Biochemist: The target is a GNAT-family acetyltransferase from Intrasporangiaceae: MTQHVADDVPQPRTRRASPDDALVLAALTLQCARHRGAPAEPGFLDRFASAWLATVADHPAWIAECGGEHAGYLMSTRHRPLPWPGDRGSGGSLMVEQFFVRPEFRSLRIGELLLTSARDWARAEGLSALQMRPGRHTRSLCERVGLSDTGDLMELHLAQT

The starting binder is a 63-residue miniprotein: MSREFRAEREAYRELEREDPEEAREFLERLARGESFGELIEGNFRKLREFYKKAVRRFRRRER

Predicted starting complex, target first:
């Protein structure tokens, strides 16, 4: 194992986003969307910030920082179940909605850091599950963090008319 | 939501309308990690002017 000296290699960190980060999250979401080929949308920054701020308690987010830069982010949705008789242990689940690491930072395990930060938060909040739809290159990462493919989700795609 | 944050949103809206290319550059740098304050102190002079205007508007509305 290589011994690290902190001053020689920037160490990535995550932080929980606060409401003051709404513009930063909107900008990161636009960068993610552009990376995925989404069309430009005038006014999107304000539309995102308004939507997120109205529901911030239900959309926890994390920002990864490395060397003074934002290296990536994770946006989620907290699902809150209605009560069920005898069920006092579930606080709901956390679904990862956006999970993006800038290409320049992908060799630094930032995806794992973001996902474990969300997991640890969800555990501390008493949530019973962390969920993610894996992308082309994230299935092995999900498995390393401890997610498993349950095979239980059934989906009907409702096409636009 | 603070008055400063409302003024930042208003200033960005105005920049996007008036100079979409500069607004895109602003978003890229914000996404990379520069703060709104750092950016308006630097090369984003239109944004700084729009921000000052928005701050004055929100002060007047509260009076």
């Amino acid at each position: 194992m290589t011994q690290h000296v902190a001053d020689d290699v920037p160490q990535p960190r995550t932080r929980r986003a606060s409401p003051d980060d709404a513009l930063v999250l909107a900008a990161l979401t636009l960068q993610c969307a552009r990376h995925r080929g989404a069309p430009a949308e005038p006014g999107f920054l304000d539309r995102f910030a308004s939507a997120w701020l109205a529901t911030v308690a239900d959309h926890p987010a994390w920002i990864a920082e490395c060397g003074g830069e934002h290296a990536g982010y994770l946006m989620s949705t907290r699902h809150r179940p209605l009560p069920w008789p005898g069920d006092r242990g579930s606080g709901g689940s956390l679904m990862v909605e956006q999970f993006f690491v800038r290409p320049e930072f992908r060799s630094l395990r930032i995806g794992e850091l973001l996902l474990t930060s969300a997991r640890d938060w969800a555990r501390a909040e008493g949530l019973s599950a962390l969920q993610m739809r894996p992308g082309r290159h994230t299935r092995s990462l999900c498995e390393r963090v401890g997610l498993s493919d349950t095979g239980d989700l059934m989906e009907l795609h409702l096409a636009q008319t | 939501m603070s008055r400063e944050f409302r003024a930042e949103r208003e200033a960005y809206r105005e920049l996007e309308r008036e100079d979409p290319e500069e607004a895109r550059e602003f978003l890229e740098r914000l996404a990379r990690g520069e703060s709104f304050g750092e950016l308006i102190e630097g090369n984003f002079r239109k944004l700084r002017e729009f921000y000052k205007k928005a701050v004055r508007r929100f002060r007047r509305r509260e009076r």

How does it sit?

Structural biologist: It docks through two helices. On the first, Phe5 lies against target Ala22, Leu23 and Leu53, Arg9 and Arg13 pair with target Asp46, and Tyr12 and Glu16 meet the stretch from target Pro42 to Leu45. On the second, Leu30 and Ala31 cover a hydrophobic target helix, while Glu28 pairs with target Arg34. All structures and outcomes here are computed, and none has been measured.

Biochemist: Does the mutant with Phe5 to Tyr and Leu30 to Ala bind less or more avidly?

Structural biologist: Less avidly, by prediction. No reliable pose emerges. A hydroxyl on a greasy patch could hurt, as could losing leucine's packing against target Leu23, Val24 and Ala27.

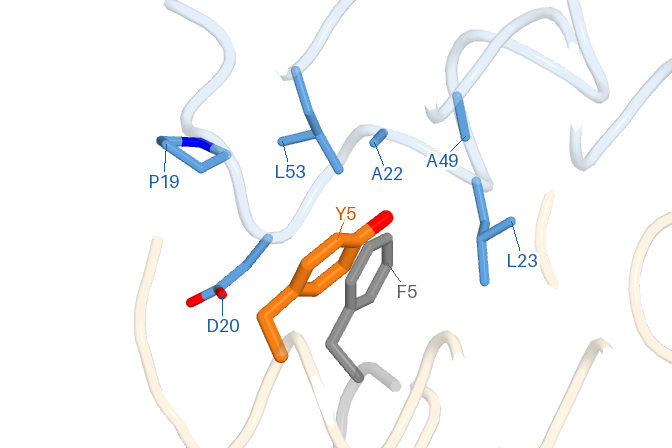
Phe5 to Tyr near target Ala22, Leu23 and Leu53, with the old side chain gray, the new one orange and target residues blue. In every panel, a dashed line is a polar contact in that particular model; a bond that most other predictions lack is treated as absent in the text.

Biochemist: Do Phe5 to Leu and Ala31 to Glu leave binding intact?

Structural biologist: No, they impair predicted binding, and the docking is uncertain. Ala31 nestles against target Ala27 and Leu28, where a longer, charged side chain may fit poorly, though either replacement could be responsible.

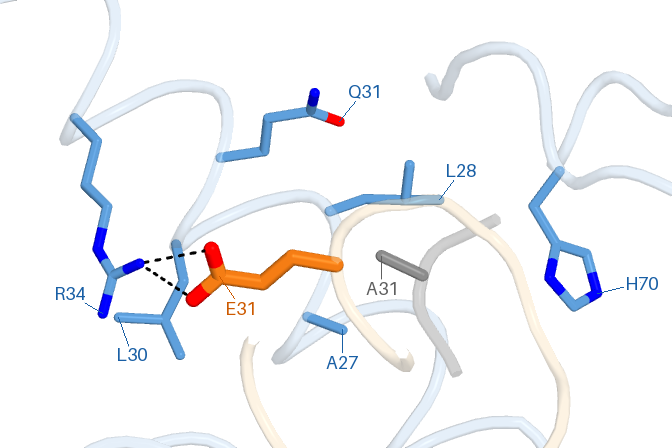
Ala31 to Glu near target Ala27, Leu28 and His70.

Biochemist: After Arg9 to His and Glu16 to Tyr, does binding go down?

Structural biologist: Yes, it is expected to fall, with no dependable pose. Histidine probably cannot reproduce arginine's salt bridge to target Asp46 and hydrogen bond to Ser50, but the tyrosine confounds that reading.

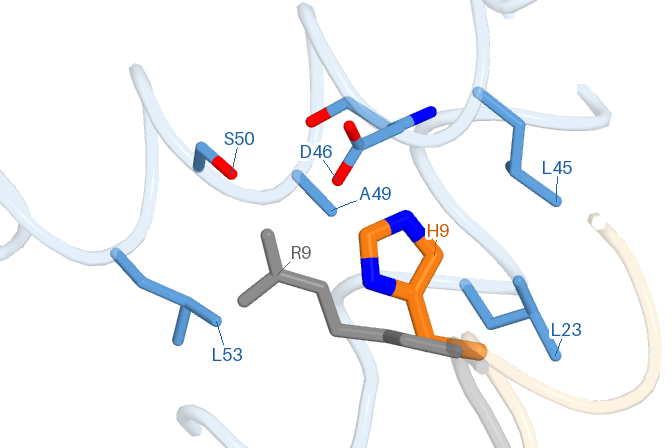
Arg9 to His near target Asp46 and Ser50.

Biochemist: Is it a worse binder with Glu16 to Thr alone?

Structural biologist: Yes, it is modelled as worse, and its placement is unclear. Glu16 rests on target Pro42 and hydrogen-bonds to the Gly43 backbone, a link this design may need and threonine may be too short to make.

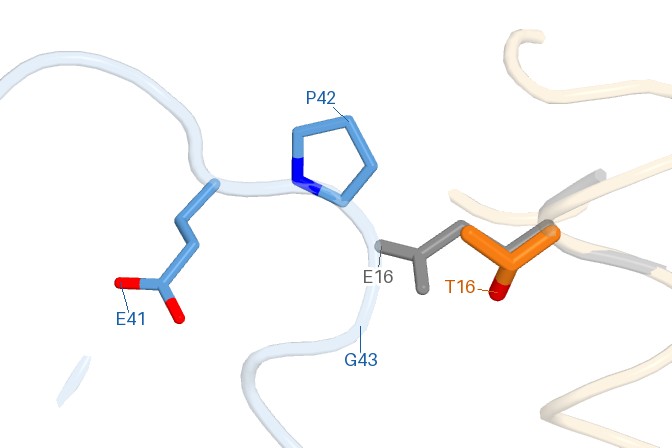
Glu16 to Thr near target Pro42 and Gly43.

Biochemist: Should Glu16 to Thr with Glu28 to Leu count as a gain of binding?

Structural biologist: No, it is a predicted loss, again without a trustworthy pose. Leucine cannot form a salt bridge with target Arg34, but the threonine already hurts on its own.

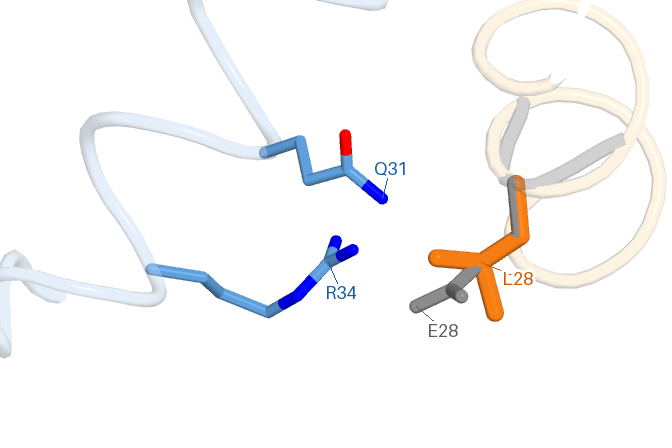
Glu28 to Leu near target Gln31 and Arg34, with the mutant laid onto the earlier design's pose.

Biochemist: With just Phe5 to Leu, is binding less or more avid?

Structural biologist: Far more avid, as computed, and this mutant becomes the incumbent. Leucine gives up target Ala22 but keeps Leu23 and Leu53, and binder Arg9 now packs against target Ala49. The smaller side chain may let the helix settle better. This also points to Glu31 as the problem in the earlier pair.

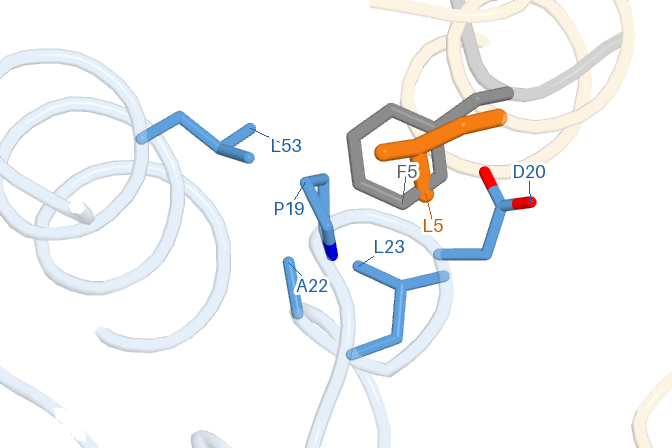
Phe5 to Leu near target Ala22, Leu23 and Leu53.

Biochemist: Does binding survive Leu5 to Met with Glu28 to Gln?

Structural biologist: No, it is predicted to suffer badly. Methionine leaves the two target leucines for Asp20 and Ala22, while neutral glutamine loses the salt bridge to target Arg34. Either loss could matter.

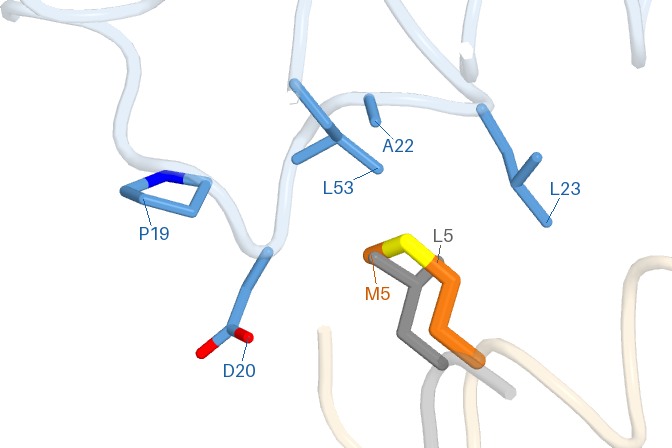
Leu5 to Met near target Asp20, Ala22, Leu23 and Leu53.

Biochemist: Does binding drop after Arg24 to Glu and Leu27 to Glu?

Structural biologist: No, predicted binding rises, and both enter the incumbent. Glu27 keeps leucine's contact with target Leu45, reaches target Leu30 and adds a salt bridge to Arg34. Glu24 only grazes that arginine, where Arg24 had no stable contact. Binder Tyr12 gains a hydrogen bond to the target Leu45 backbone, while Glu16 loses its bond to Gly43. Better charge matching is plausible, though neither replacement is isolated.

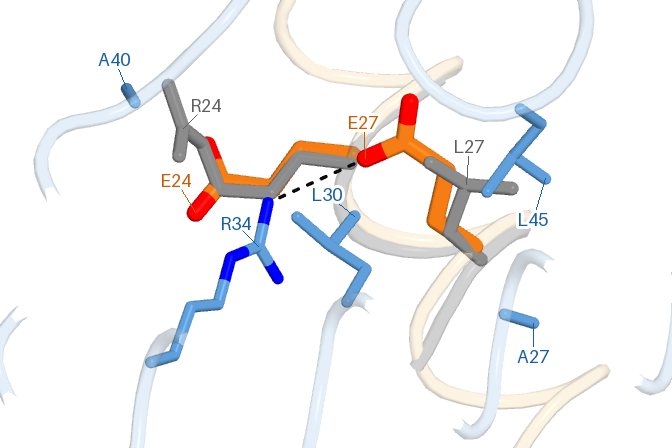
Leu27 to Glu and Arg24 to Glu near target Leu30, Arg34 and Leu45.

Biochemist: Do Arg13 to His and Glu24 to Tyr make a worse binder than the incumbent?

Structural biologist: Yes, much worse in the model. Histidine loses hold of target Asp46, and tyrosine lies against target Arg34 without offering a countercharge. Binder Tyr12 also sheds its recently gained contacts.

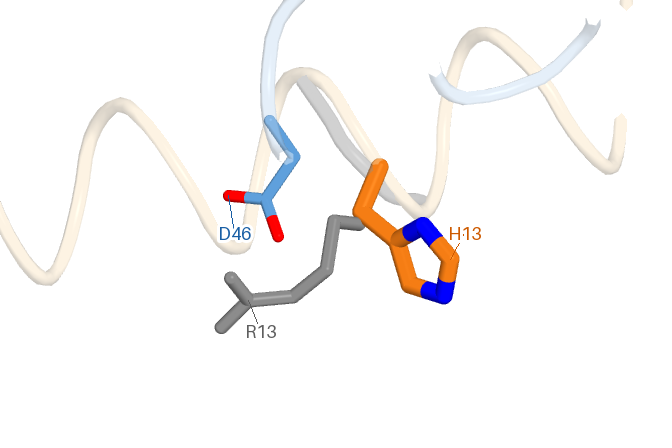
Arg13 to His near target Asp46.

Biochemist: Is Arg13 to Gln by itself a gain-of-binding mutant?

Structural biologist: No, a large loss is expected. Glutamine still touches and hydrogen-bonds to target Asp46, but the salt bridge is gone and binder Tyr12 loosens again. The position appears to need a positive charge.

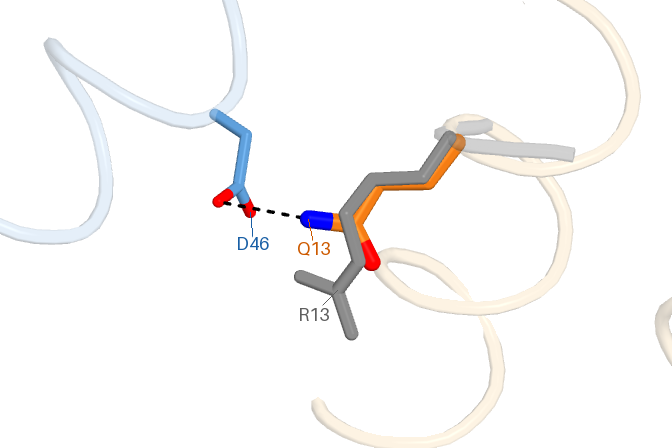
Arg13 to Gln near target Asp46.

Biochemist: Do Leu5 to Trp and Glu28 to Arg give less or more avid binding?

Structural biologist: Much less avid, by prediction, with no convincing pose. Tryptophan may crowd the patch that suits leucine, and arginine would swap attraction to target Arg34 for repulsion.

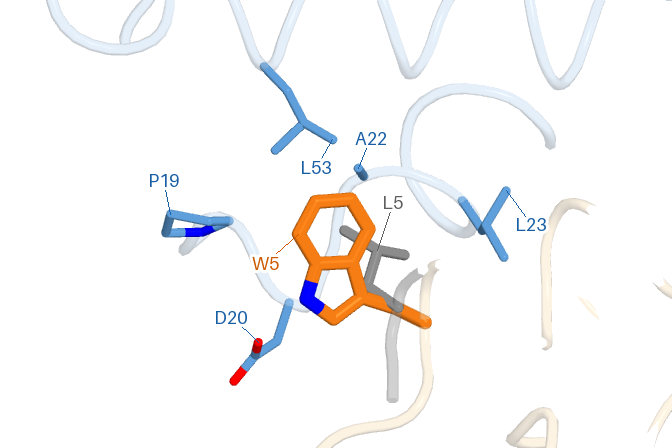
Leu5 to Trp near target Leu23 and Leu53.

Biochemist: Is binding preserved with Leu5 to Glu and Ala31 to Leu?

Structural biologist: No, computed binding is severely impaired, and the docking is unresolved. Glutamate would put a charge against target Leu23 and Leu53, while leucine may overfill alanine's space beside target Ala27 and Leu28.

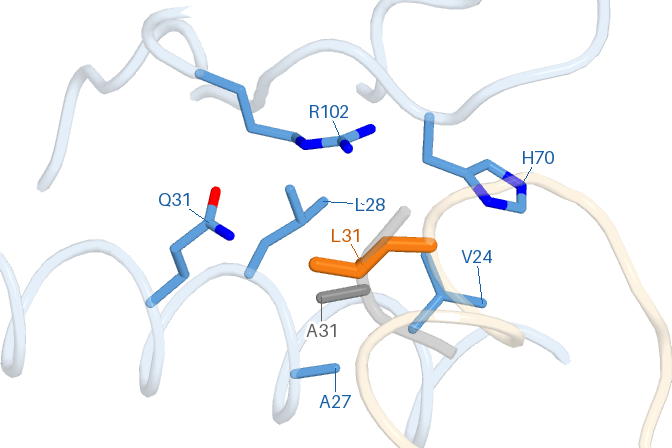
Ala31 to Leu near target Ala27, Leu28 and Gln31.

Biochemist: After Glu24 to Arg and Ala31 to Val, does binding fall?

Structural biologist: Yes, the predicted fall is steep. Arg24 brings like charge close to target Arg34. Valine keeps most of alanine's contacts and adds target Arg102, but binder Ser2 loses its hydrogen bond to target Asp20, and Arg9 slips off Leu23 and Ala49. Repulsion, extra bulk or both may be at work.

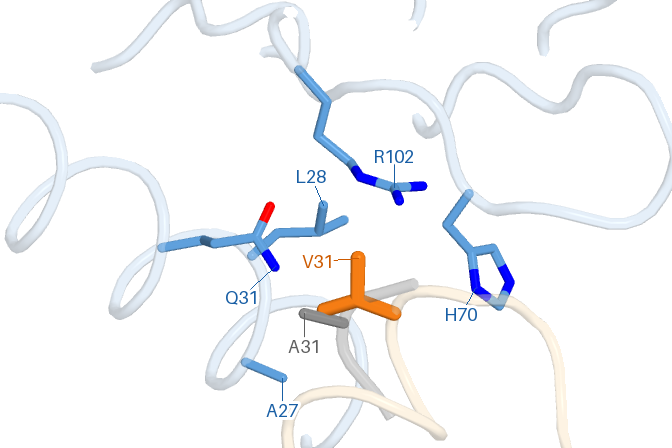
Ala31 to Val near target Ala27, Leu28, His70 and Arg102.

Biochemist: Is the binder worse with Tyr12 to Trp and Gly33 to Ser?

Structural biologist: Yes, it is expected to bind far worse. Tryptophan retains only the packing against target Leu45, losing tyrosine's hydrogen bonds to the Phe44 and Leu45 backbone. Ser33 gains a backbone hydrogen bond to target His70. I suspect the missing hydroxyl, but the two replacements are not separated.

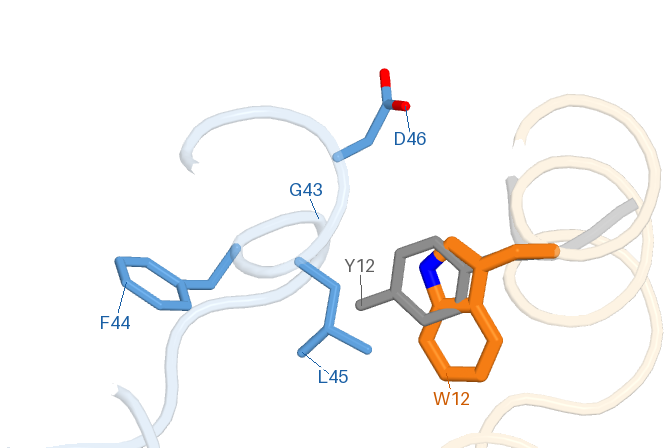
Tyr12 to Trp near target Gly43, Phe44, Leu45 and Asp46.

Biochemist: Should Met1 to Asp with Glu16 to Thr be considered a gain?

Structural biologist: Yes, it gains predicted binding and becomes the incumbent. Asp1 touches target Leu53 as methionine did. Thr16 keeps target Pro42 but releases Gly43, whose backbone now hydrogen-bonds to binder Tyr12. Threonine hurts in the starting design, but here Glu16 has already lost its hydrogen bond, so shortening it may cost less. Asp1 could also contribute, although its contacts do not show how.

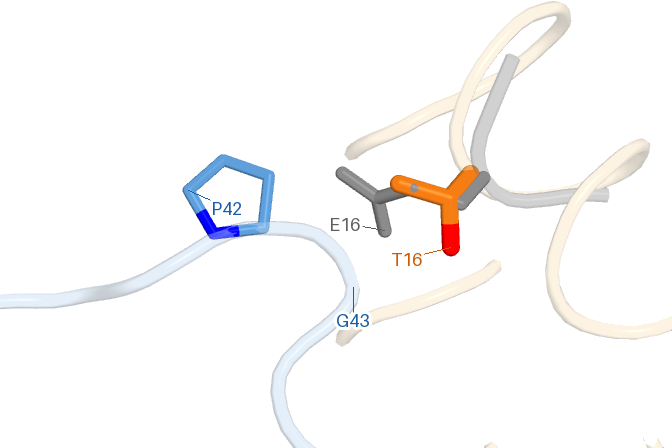
Glu16 to Thr near target Pro42 and Gly43.

Biochemist: With Glu8 to Phe and Glu24 to Gln, is binding less or more avid?

Structural biologist: Far less avid, the model says. Phenylalanine packs against target Leu23, which glutamate only brushes, and glutamine loses touch with target Arg34. The binder shifts, breaking Tyr12's bonds to the target Phe44 and Leu45 backbone and Thr16's contact with Pro42. The added hydrophobic contact may come at the expense of the overall fit.

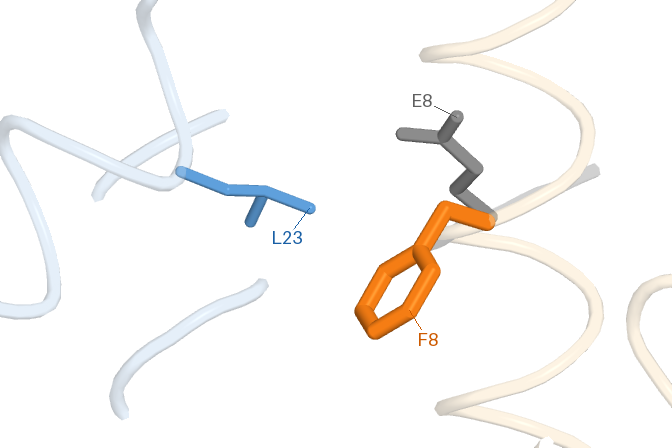
Glu8 to Phe near target Leu23.

Biochemist: Which design is best overall?

Structural biologist: The one carrying Met1 to Asp, Phe5 to Leu, Glu16 to Thr, Arg24 to Glu and Leu27 to Glu. It is predicted to bind far better than the start, with a confidently modelled interface: DSRELRAEREAYRELTREDPEEAEEFEERLARGESFGELIEGNFRKLREFYKKAVRRFRRRER

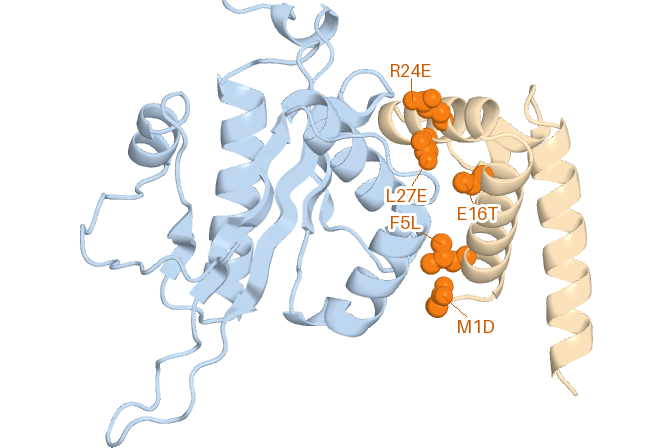
The final complex, with the target pale blue, the binder pale orange and side chains that differ from the start as orange spheres.

Biochemist: So what does this target want from a binder?

Structural biologist: The predictions favor compact hydrophobic side chains, with binder Leu5 on target Leu23 and Leu53, and binder Leu30 and Ala31 against the helix bearing target Ala27. They favor Arg9 and Arg13 opposite target Asp46, and glutamates at binder positions 24, 27 and 28 around target Arg34. Binder Tyr12 supplies a ring for packing and a hydroxyl suited to the target backbone from Gly43 to Leu45. Threonine at binder position 16 is favored only in the later context, alongside Asp1.

They argue against bulk or charge at binder position 5, enlarging Ala31, replacing Tyr12, and neutralizing or reversing the charges that face target Asp46 and Arg34. Most of those warnings come from paired replacements, so the clearest single lessons are leucine over phenylalanine at position 5 and arginine over glutamine at position 13.